User: A phenylalanine on a helix stands out at this site on a bacterial ribosomal RNA adenine methylase transferase N-terminal domain-containing protein. How does my nanobody meet it?

Target, possibly a single domain: MNRYETWFCGTRLWRWMTRRQVLPWVLKGSELGEHVLELGAGPGAATEELAHLAARVTSLEYDHAFAAKLGARVNGSNATAIQGDAATLPFADGTFSSAIAILMLHHLRSHELQDRAFAETWRVLRPGGVFLAFDIRDGWLHRVGHIRSTFVPVAPAGVFARLTNAGFSKVTVDIQRGGFRIRALRAREA

Starting nanobody: EVQLVESGGGLVQPGGSLRLSCTTSTSLSSINVLGWYRQAPGKQRELVASINREDNTFYADSMKGRFTISRDNARNTVFLEMNNLTTEDTAVYYCNADRRRRRAEAKDYWGQGTQVTVSS

Here is the predicted structure of the unmutated complex.
């Protein structure tokens, strides 16, 4: 993310929008459980809200500077910032009750990296755990905010098959107003 | 390898209905995702609908509840029921099967297509 995106994503306006609009829709119909993995935390607009909703939050961010700033900001809370790559998650199998990715999947540089992130997310979720995501298909916000950022679109049509192929069950992709949300489960063991 | 054979295409008037069928050479339970795609002249192939082994479904926006994907495992057949057809639905419709799971690259299989023509 460039410095403008960093500043904007840290503003009170962006945190308000995340709390009031994005998260309620993404979370609708799902429970996060006790230990949430946040994929691609950025400057942490969703991190604090997630910390109010779960007993523990682990926030993964690829960018060293963003991870360091978030770590300082959440120090002493139930959220922990970790620098890492979503395509190679530094966590054991079955660690998290849920995983959530807000506006991050399109920053992975290729469809292959996106698919690896799906597979890694499935691996680190407990049986019965849920993967939730929100991303923008097309429209005003993602084009303005990504002038200097990597952008590899995640097409809603393709993601249904890609999550199914990664091993998720009960895959749902909901499209609304230029964005979409994903809900997918790691099935309980038979 | 999976062979797919589409049928049920044809000529229909606007407002009409058609049901497409796609019979697979393997058990549907061995196929992770089945789908219907279409390609109109001069346009890119686009997804119409998908169904997985759990009968979860996905529909492209433009299908707005007019189209229904379903399957019959006993007959190794996937269906696309199309209602309230318009001339914009004129295209070759293709069946697709994706058997890949846990592989780095996806391999999917395609039928030869069936023509649907909506004309007044």
């Amino acid at each position: 993310m460039n410095r403008y995106e960093t500043w904007f994503c840290g503003t009170r306006l962006w945190r308000w929008m995340t709390r009031r609009q994005v998260l309620p829709w993404v979370l609708k119909g799902s429970e996060l459980g006790e230990h949430v993995l946040e994929l691609g935390a950025g400057p942490g607009a969703a991190t604090e809200e997630l910390a109010h909703l779960a007993a523990r939050v682990t926030s993964l961010e690829y960018d060293h500077a963003f991870a360091a700033k978030l770590g300082a900001r959440v120090n002493g809370s139930n959220a922990t910032a970790i620098q890492g790559d979503a395509a190679t998650l530094p966590f054991a199998d079955g660690t998290f009750s849920s995983a959530i990715a807000i506006l991050m999947l399109h920053h992975l540089r290729s469809h292959e990296l996106q698919d690896r992130a799906f597979a890694e997310t499935w691996r680190v979720l407990r049986p019965g755990g849920v993967f939730l995501a929100f991303d923008i298909r097309d429209g005003w916000l993602h084009r303005v905010g990504h002038i200097r950022s990597t952008f590899v679109p995640v097409a809603p049509a393709g993601v249904f098959a890609r999550l199914t192929n990664a091993g998720f069950s009960k895959v749902t992709v909901d499209i609304q107003r230029g964005g979409f949300r994903i809900r997918a489960l790691r099935a309980r063991e038979a | 390898e999976v062979q797919l054979v589409e049928s049920g295409g044809g000529l229909v008037q606007p407002g009409g209905s058609l049901r497409l069928s796609c019979t697979t050479s393997t058990s549907l339970s061995s196929i992770n995702v089945l789908g219907w795609y279409r390609q109109a002249p001069g346009k890119q192939r686009e997804l119409v609908a998908s169904i997985n082994r759990e009968d979860n479904t996905f529909y492209a926006d433009s299908m707005k509840g007019r189209f229904t994907i379903s399957r019959d495992n006993a007959r190794n057949t996937v269906f696309l029921e199309m209602n309230n057809l318009t001339t914009e639905d004129t295209a070759v419709y293709y069946c697709n099967a994706d058997r890949r799971r846990r592989r780095a690259e996806a391999k999917d299989y395609w039928g030869q297509g069936t023509q649907v023509t909506v004309s007044s």

Reply: That is the target's F160, numbering each chain sequentially rather than by an antibody scheme. The nanobody's S50, N52, N56 and F58, all in CDR2, gather around it. V33 in CDR1 lies against the target's A161 and T164, and CDR3 reaches its N165. From the framework, L47 touches the target's A157 and D61 forms a salt bridge with its R137. All structures and binding effects here are computed, and only experiments could confirm them.

User: Edits are to the nanobody, and each mutant is built on and compared with the incumbent, the best design so far. What does E54F in CDR2 do?

Reply: It is predicted to be strongly deleterious. E54 rests against the target's S169 and hydrogen-bonds to the K170 backbone. Phenylalanine cannot make that side-chain bond, which may be why the mutant has no reliable docked model.

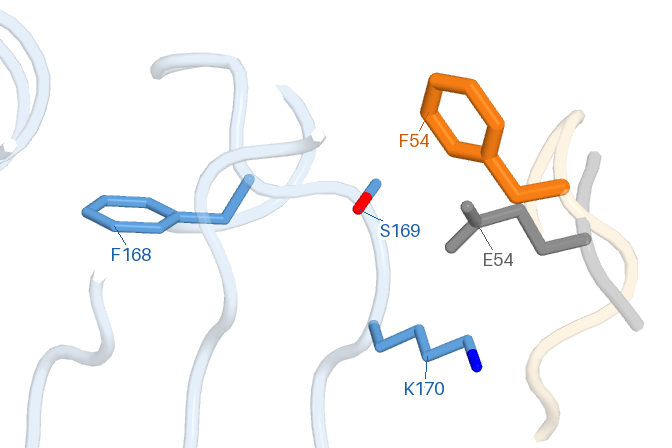
E54F near the target's F168, S169 and K170, with the old side chain gray, the new one orange and target residues blue. In every panel, a dashed line is a polar contact in that particular model; the description keeps to bonds found in a majority of the models.

User: And F58R?

Reply: That ranks far worse. F58 covers a hydrophobic patch of the target formed by P156, A157, F160, V173 and I175. Arginine would bring a charge into those nonpolar surroundings, and no convincing complex emerges.

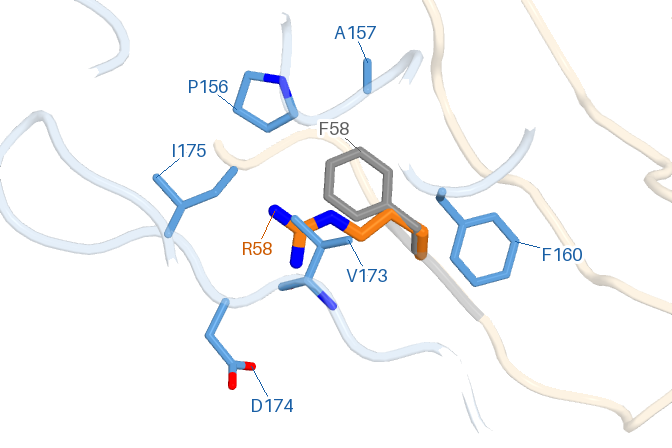
F58R overlaid on the earlier pose, by the target's P156, A157, F160, V173 and I175.

User: What about F58M?

Reply: It also ranks far worse, with its placement uncertain. Methionine is nonpolar, so hydrophobicity alone seems insufficient. The patch probably suits the flat, rigid ring of phenylalanine.

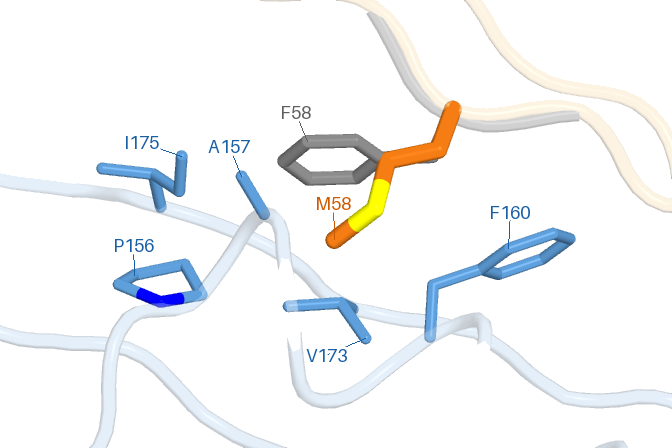
F58M superimposed on the earlier pose, by the target's P156, F160, V173 and I175.

User: Suppose V33T, I51Y and N52Q come together.

Reply: The combination is predicted to be highly deleterious. In the incumbent, V33 meets the target's A161 and T164, N52 leans on F160, and I51 only grazes it. The edits add polarity at 33 and bulk at 51 and 52, but with no dependable pose, none can be singled out.

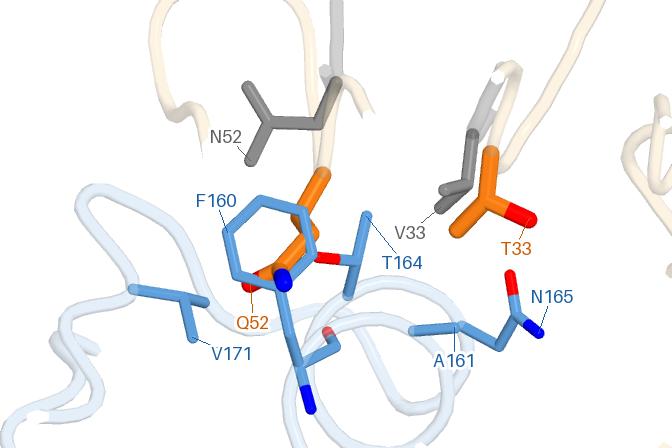
V33T and N52Q placed on the earlier pose, near the target's F160, A161 and T164.

User: How does N56I fare?

Reply: Far worse, and the model cannot settle on a complex. N56 touches the target's F160 and K170 and hydrogen-bonds to the backbone of K170 and V171. Isoleucine gives up those bonds, and its branched shape may offer no useful packing in return.

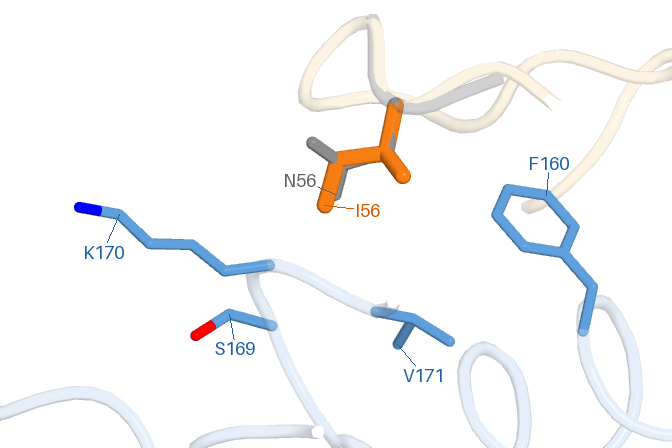
N56I set on the earlier pose, beside the target's F160, K170 and V171.

User: What about D98S, in CDR3?

Reply: This edit is predicted to be beneficial, and the mutant becomes the incumbent. Serine keeps aspartate's hydrogen bond to the target's N165 while shedding the charge. The loop's contacts shift around it: R102 loses its backbone bond to N165, R100 gains a bond to that residue's backbone, and both R100 and A106 settle against it. The smaller side chain may let CDR3 fit more closely.

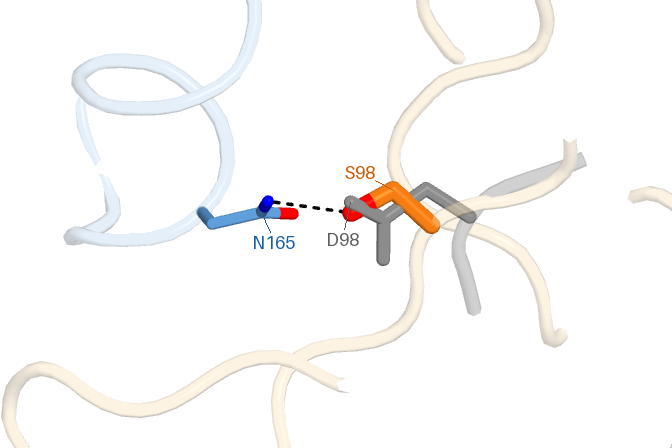
D98S next to the target's N165.

User: With S98 in place, what does R100H do?

Reply: The mutant ranks worse. Histidine still touches the target's N165 but lacks arginine's hydrogen bond to its backbone, plausibly because it has less reach.

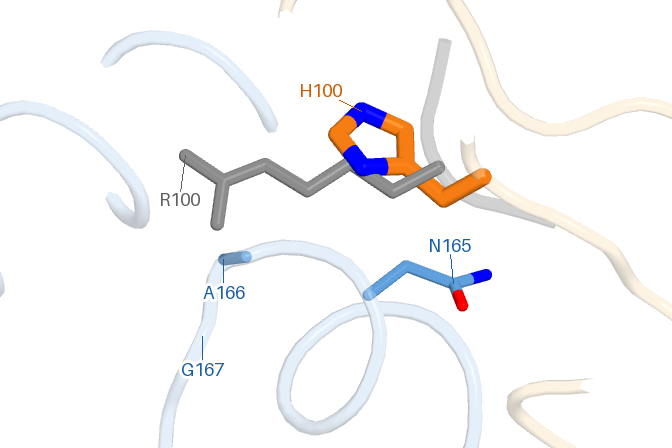
R100H by the target's N165, A166 and G167.

User: And S50M, in CDR2?

Reply: It is predicted to be deleterious. S50 touches the target's F160, and methionine keeps that contact while extending to A157. The contacts alone don't account for the drop.

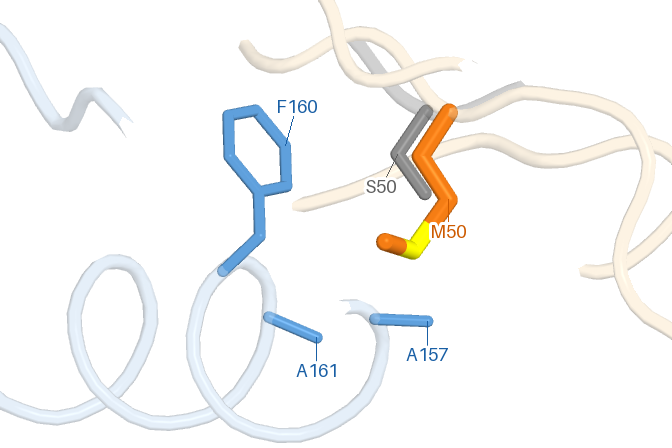
S50M facing the target's A157, F160 and A161.

User: What happens with N32Q, S50T and R100Q?

Reply: They rank far worse and yield no trustworthy pose. N32, in CDR1, only brushes the target's T164 and N165, whereas S50 sits against F160 and R100 bonds to the N165 backbone. This mutant cannot separate the effects of lengthening the first, branching the second and neutralizing the third.

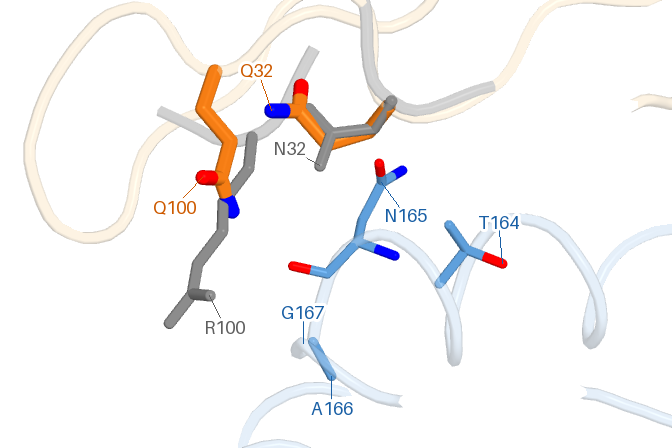
R100Q and N32Q overlaid on the earlier pose, near the target's T164 and N165.

User: Then S50T alone?

Reply: It is predicted to be strongly deleterious, again without a credible complex, so it could account for the previous result by itself. Threonine's extra methyl branches close to the backbone and may crowd the space by the target's F160. Unbranched methionine, though larger, is less costly there.

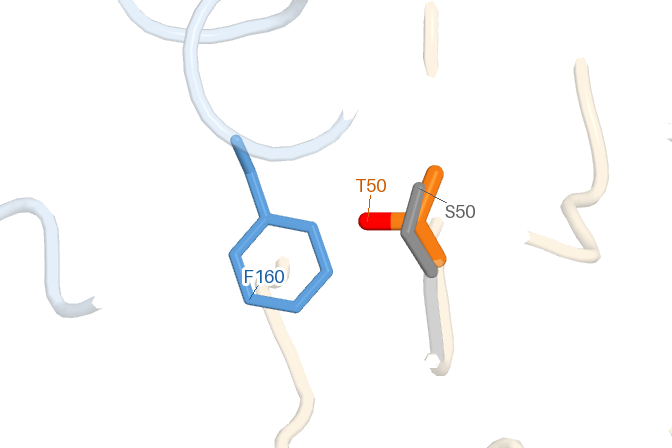
S50T beside the target's F160.

User: How about S50M with N56Y and R100K?

Reply: This mutant ranks better and takes over as incumbent. M50 spans the target's A157 and F160. Y56 gives up asparagine's bond to the K170 backbone but keeps touching F160 and K170 and extends to T172, on a strand. K100 stays against N165 without arginine's backbone bond. Elsewhere, E54 gains contact with K170, while V33 loses F160 and N52 loses T164.

Tyrosine's broad ring may repay the lost bonding, but no mutant isolates it. Since S50M alone ranks worse, the gain appears to depend on one or both of its companions.

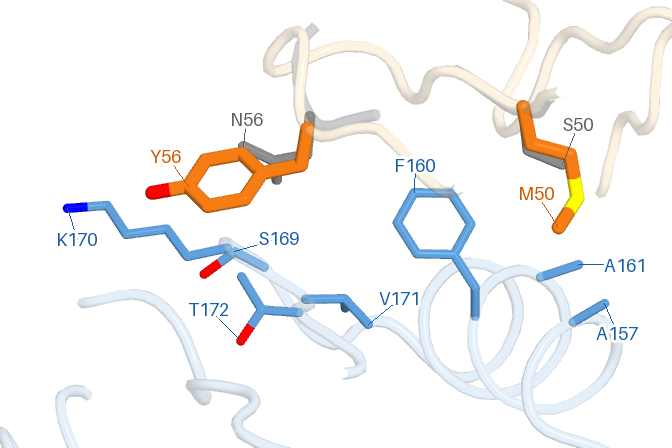
N56Y and S50M around the target's A157, F160, K170 and T172.

User: From there, what about I51L, Y56D and K100R?

Reply: Together they are predicted to be deleterious. L51, like isoleucine, hardly meets the target's F160. D56 bonds to the backbone of K170 and V171 but loses T172, and R100 regains its bond to the N165 backbone. The nanobody's E54 slips off K170, and its A104 picks up the target's D115. Restored hydrogen bonds do not carry this combination, perhaps because the ring's coverage matters more.

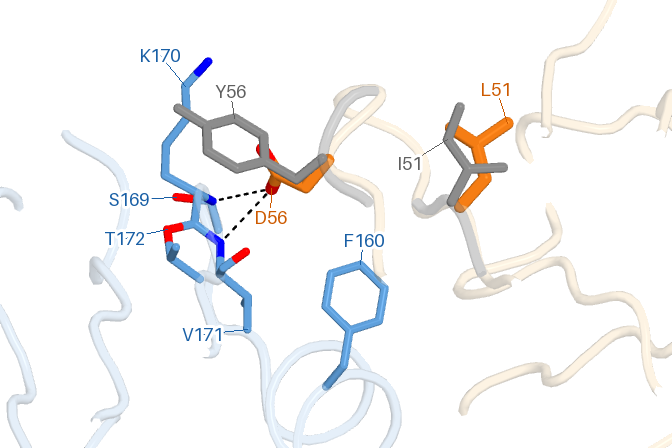
Y56D and I51L near the target's F160, K170, V171 and T172.

User: And Y56F, F58L and A106V?

Reply: They rank far worse. L58 retains the target's A157, F160 and V173 but misses P156 and I175, and F56 loses T172. V106 stays on N165 as K100 leaves it. New contacts, a bond from N32 to N165 and V33 against F160, do not compensate. Poorer coverage at 58 is a likely contributor, given the other edits tried there.

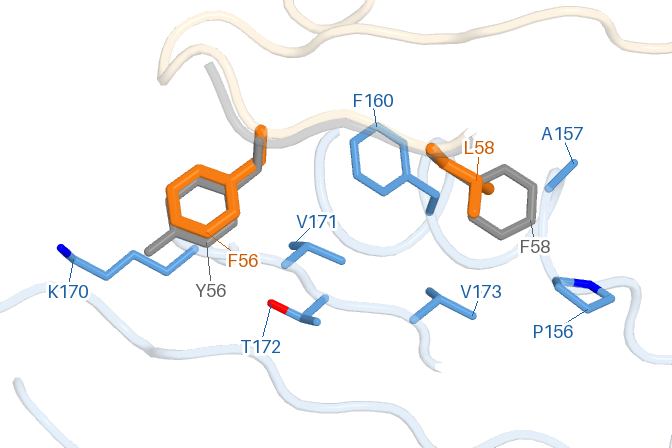
F58L and Y56F by the target's P156, F160, K170, T172 and V173.

User: What does E54K do?

Reply: The charge reversal is predicted to be highly deleterious. K54 loses glutamate's packing and backbone bond at the target's K170 and merely skims S169, while Y56 loses T172. Repulsion between the two lysines is a reasonable explanation.

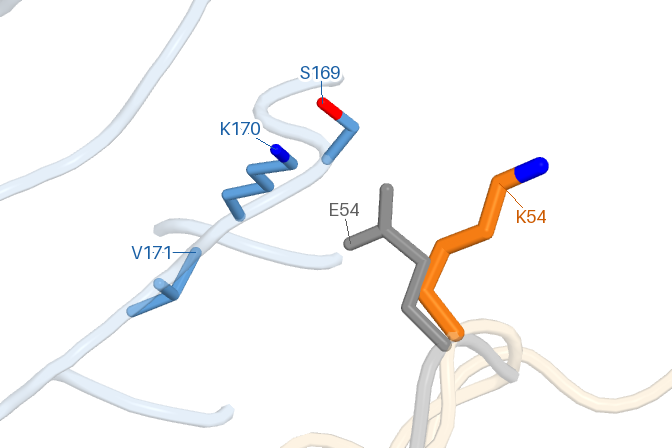
E54K alongside the target's S169, K170 and V171.

User: Suppose I51L, F58Y and S98H are combined.

Reply: The mutant ranks far worse and cannot be placed with confidence. Tyrosine would add a hydroxyl at the nonpolar patch under F58, and histidine would add bulk where S98 bonds to the target's N165. Either might interfere, and the change at 51, on the fringe of F160, cannot be excluded.

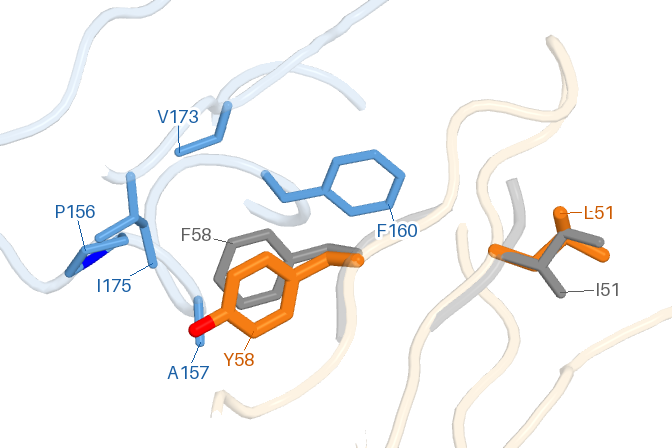
F58Y and I51L mapped onto the earlier pose, near the target's P156, F160, V173 and I175.

User: What about Y56F, K100T and A106H?

Reply: That set ranks worse. This time F56 keeps tyrosine's contacts with the target's F160, K170 and T172. The shorter T100 scarcely reaches N165, although H106 rests against it and both H106 and N32 gain hydrogen bonds to it. Losing lysine's reach or tyrosine's hydroxyl could matter, but the contacts don't settle it.

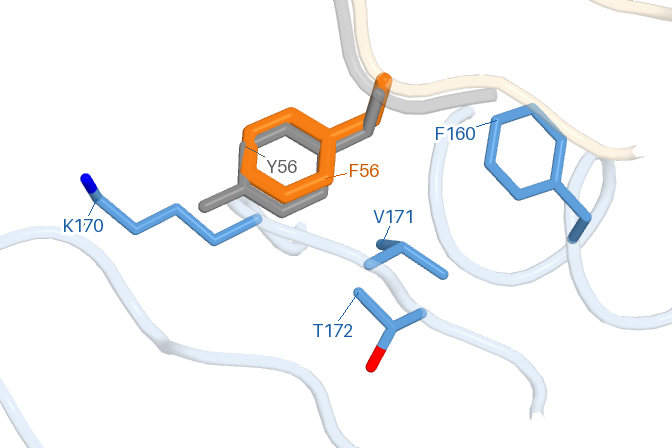
Y56F against the target's F160, K170 and T172.

User: And E54D?

Reply: It is predicted to be beneficial, giving a new incumbent. Aspartate lets go of the target's S169 but keeps the packing and backbone bond at K170, and N32 gains a bond to N165. The shorter acid may hold the same interaction with less flexibility, while keeping a negative charge near the lysine.

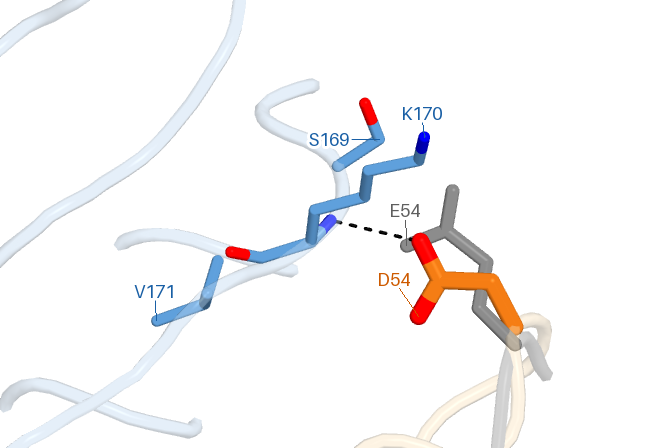
E54D beside the target's S169, K170 and V171.

User: How do V33T, A104L and E105P fare?

Reply: They are predicted to be neutral, so the incumbent stays. V33 now touches the target's F160, A161 and T164, of which threonine keeps only F160, and S98 loses its bond to N165. CDR3 positions 104 and 105 make no lasting target contact before or after. Why the losses cost so little is unclear.

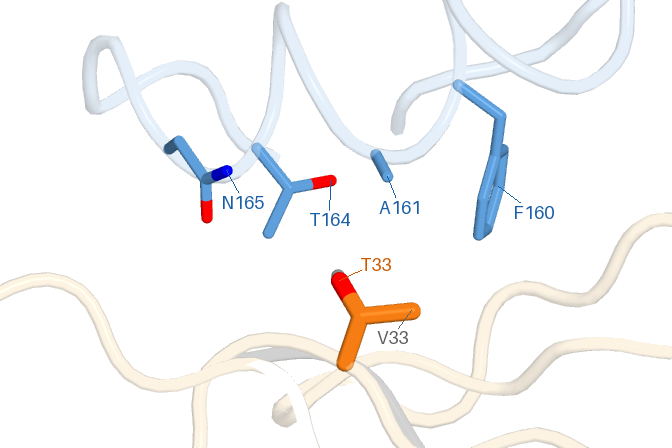
V33T near the target's F160, A161, T164 and N165.

User: Which design comes out best overall?

Reply: The one carrying S50M, E54D, N56Y, D98S and R100K. It ranks far better than the start, and its predicted interface is moderately confident.

Its sequence: EVQLVESGGGLVQPGGSLRLSCTTSTSLSSINVLGWYRQAPGKQRELVAMINRDDYTFYADSMKGRFTISRDNARNTVFLEMNNLTTEDTAVYYCNASRKRRRAEAKDYWGQGTQVTVSS

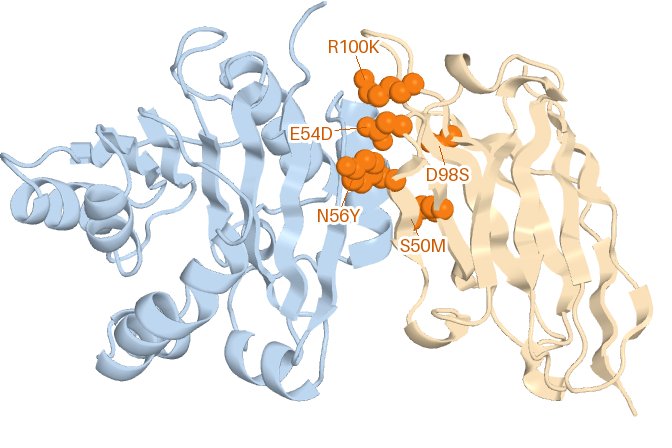
The whole final complex, with the target pale blue, the nanobody pale orange and side chains differing from the start as orange spheres.

User: So what does this target want from a binder?

Reply: The predictions favor a CDR2 fitted around the target's F160. Phenylalanine at binder position 58 covers the hydrophobic patch, and every mutant replacing it ranks far worse. Position 54 favors an acid by the target's K170, preferably aspartate. Tyrosine at 56, reaching T172, and methionine at 50, reaching A157, are supported only in combination with K100.

At the target's N165, the predictions favor a small hydrogen-bonding serine at binder position 98 and a long, basic side chain at 100. The binder's N32, V33, L47, N52 and D61 complete the interface, though none is tested alone.

They disfavor lysine or phenylalanine at 54, threonine at 50 and isoleucine at 56. Extra contacts or hydrogen bonds do not by themselves ensure better predicted binding, so each edit needs judging together with its neighbors.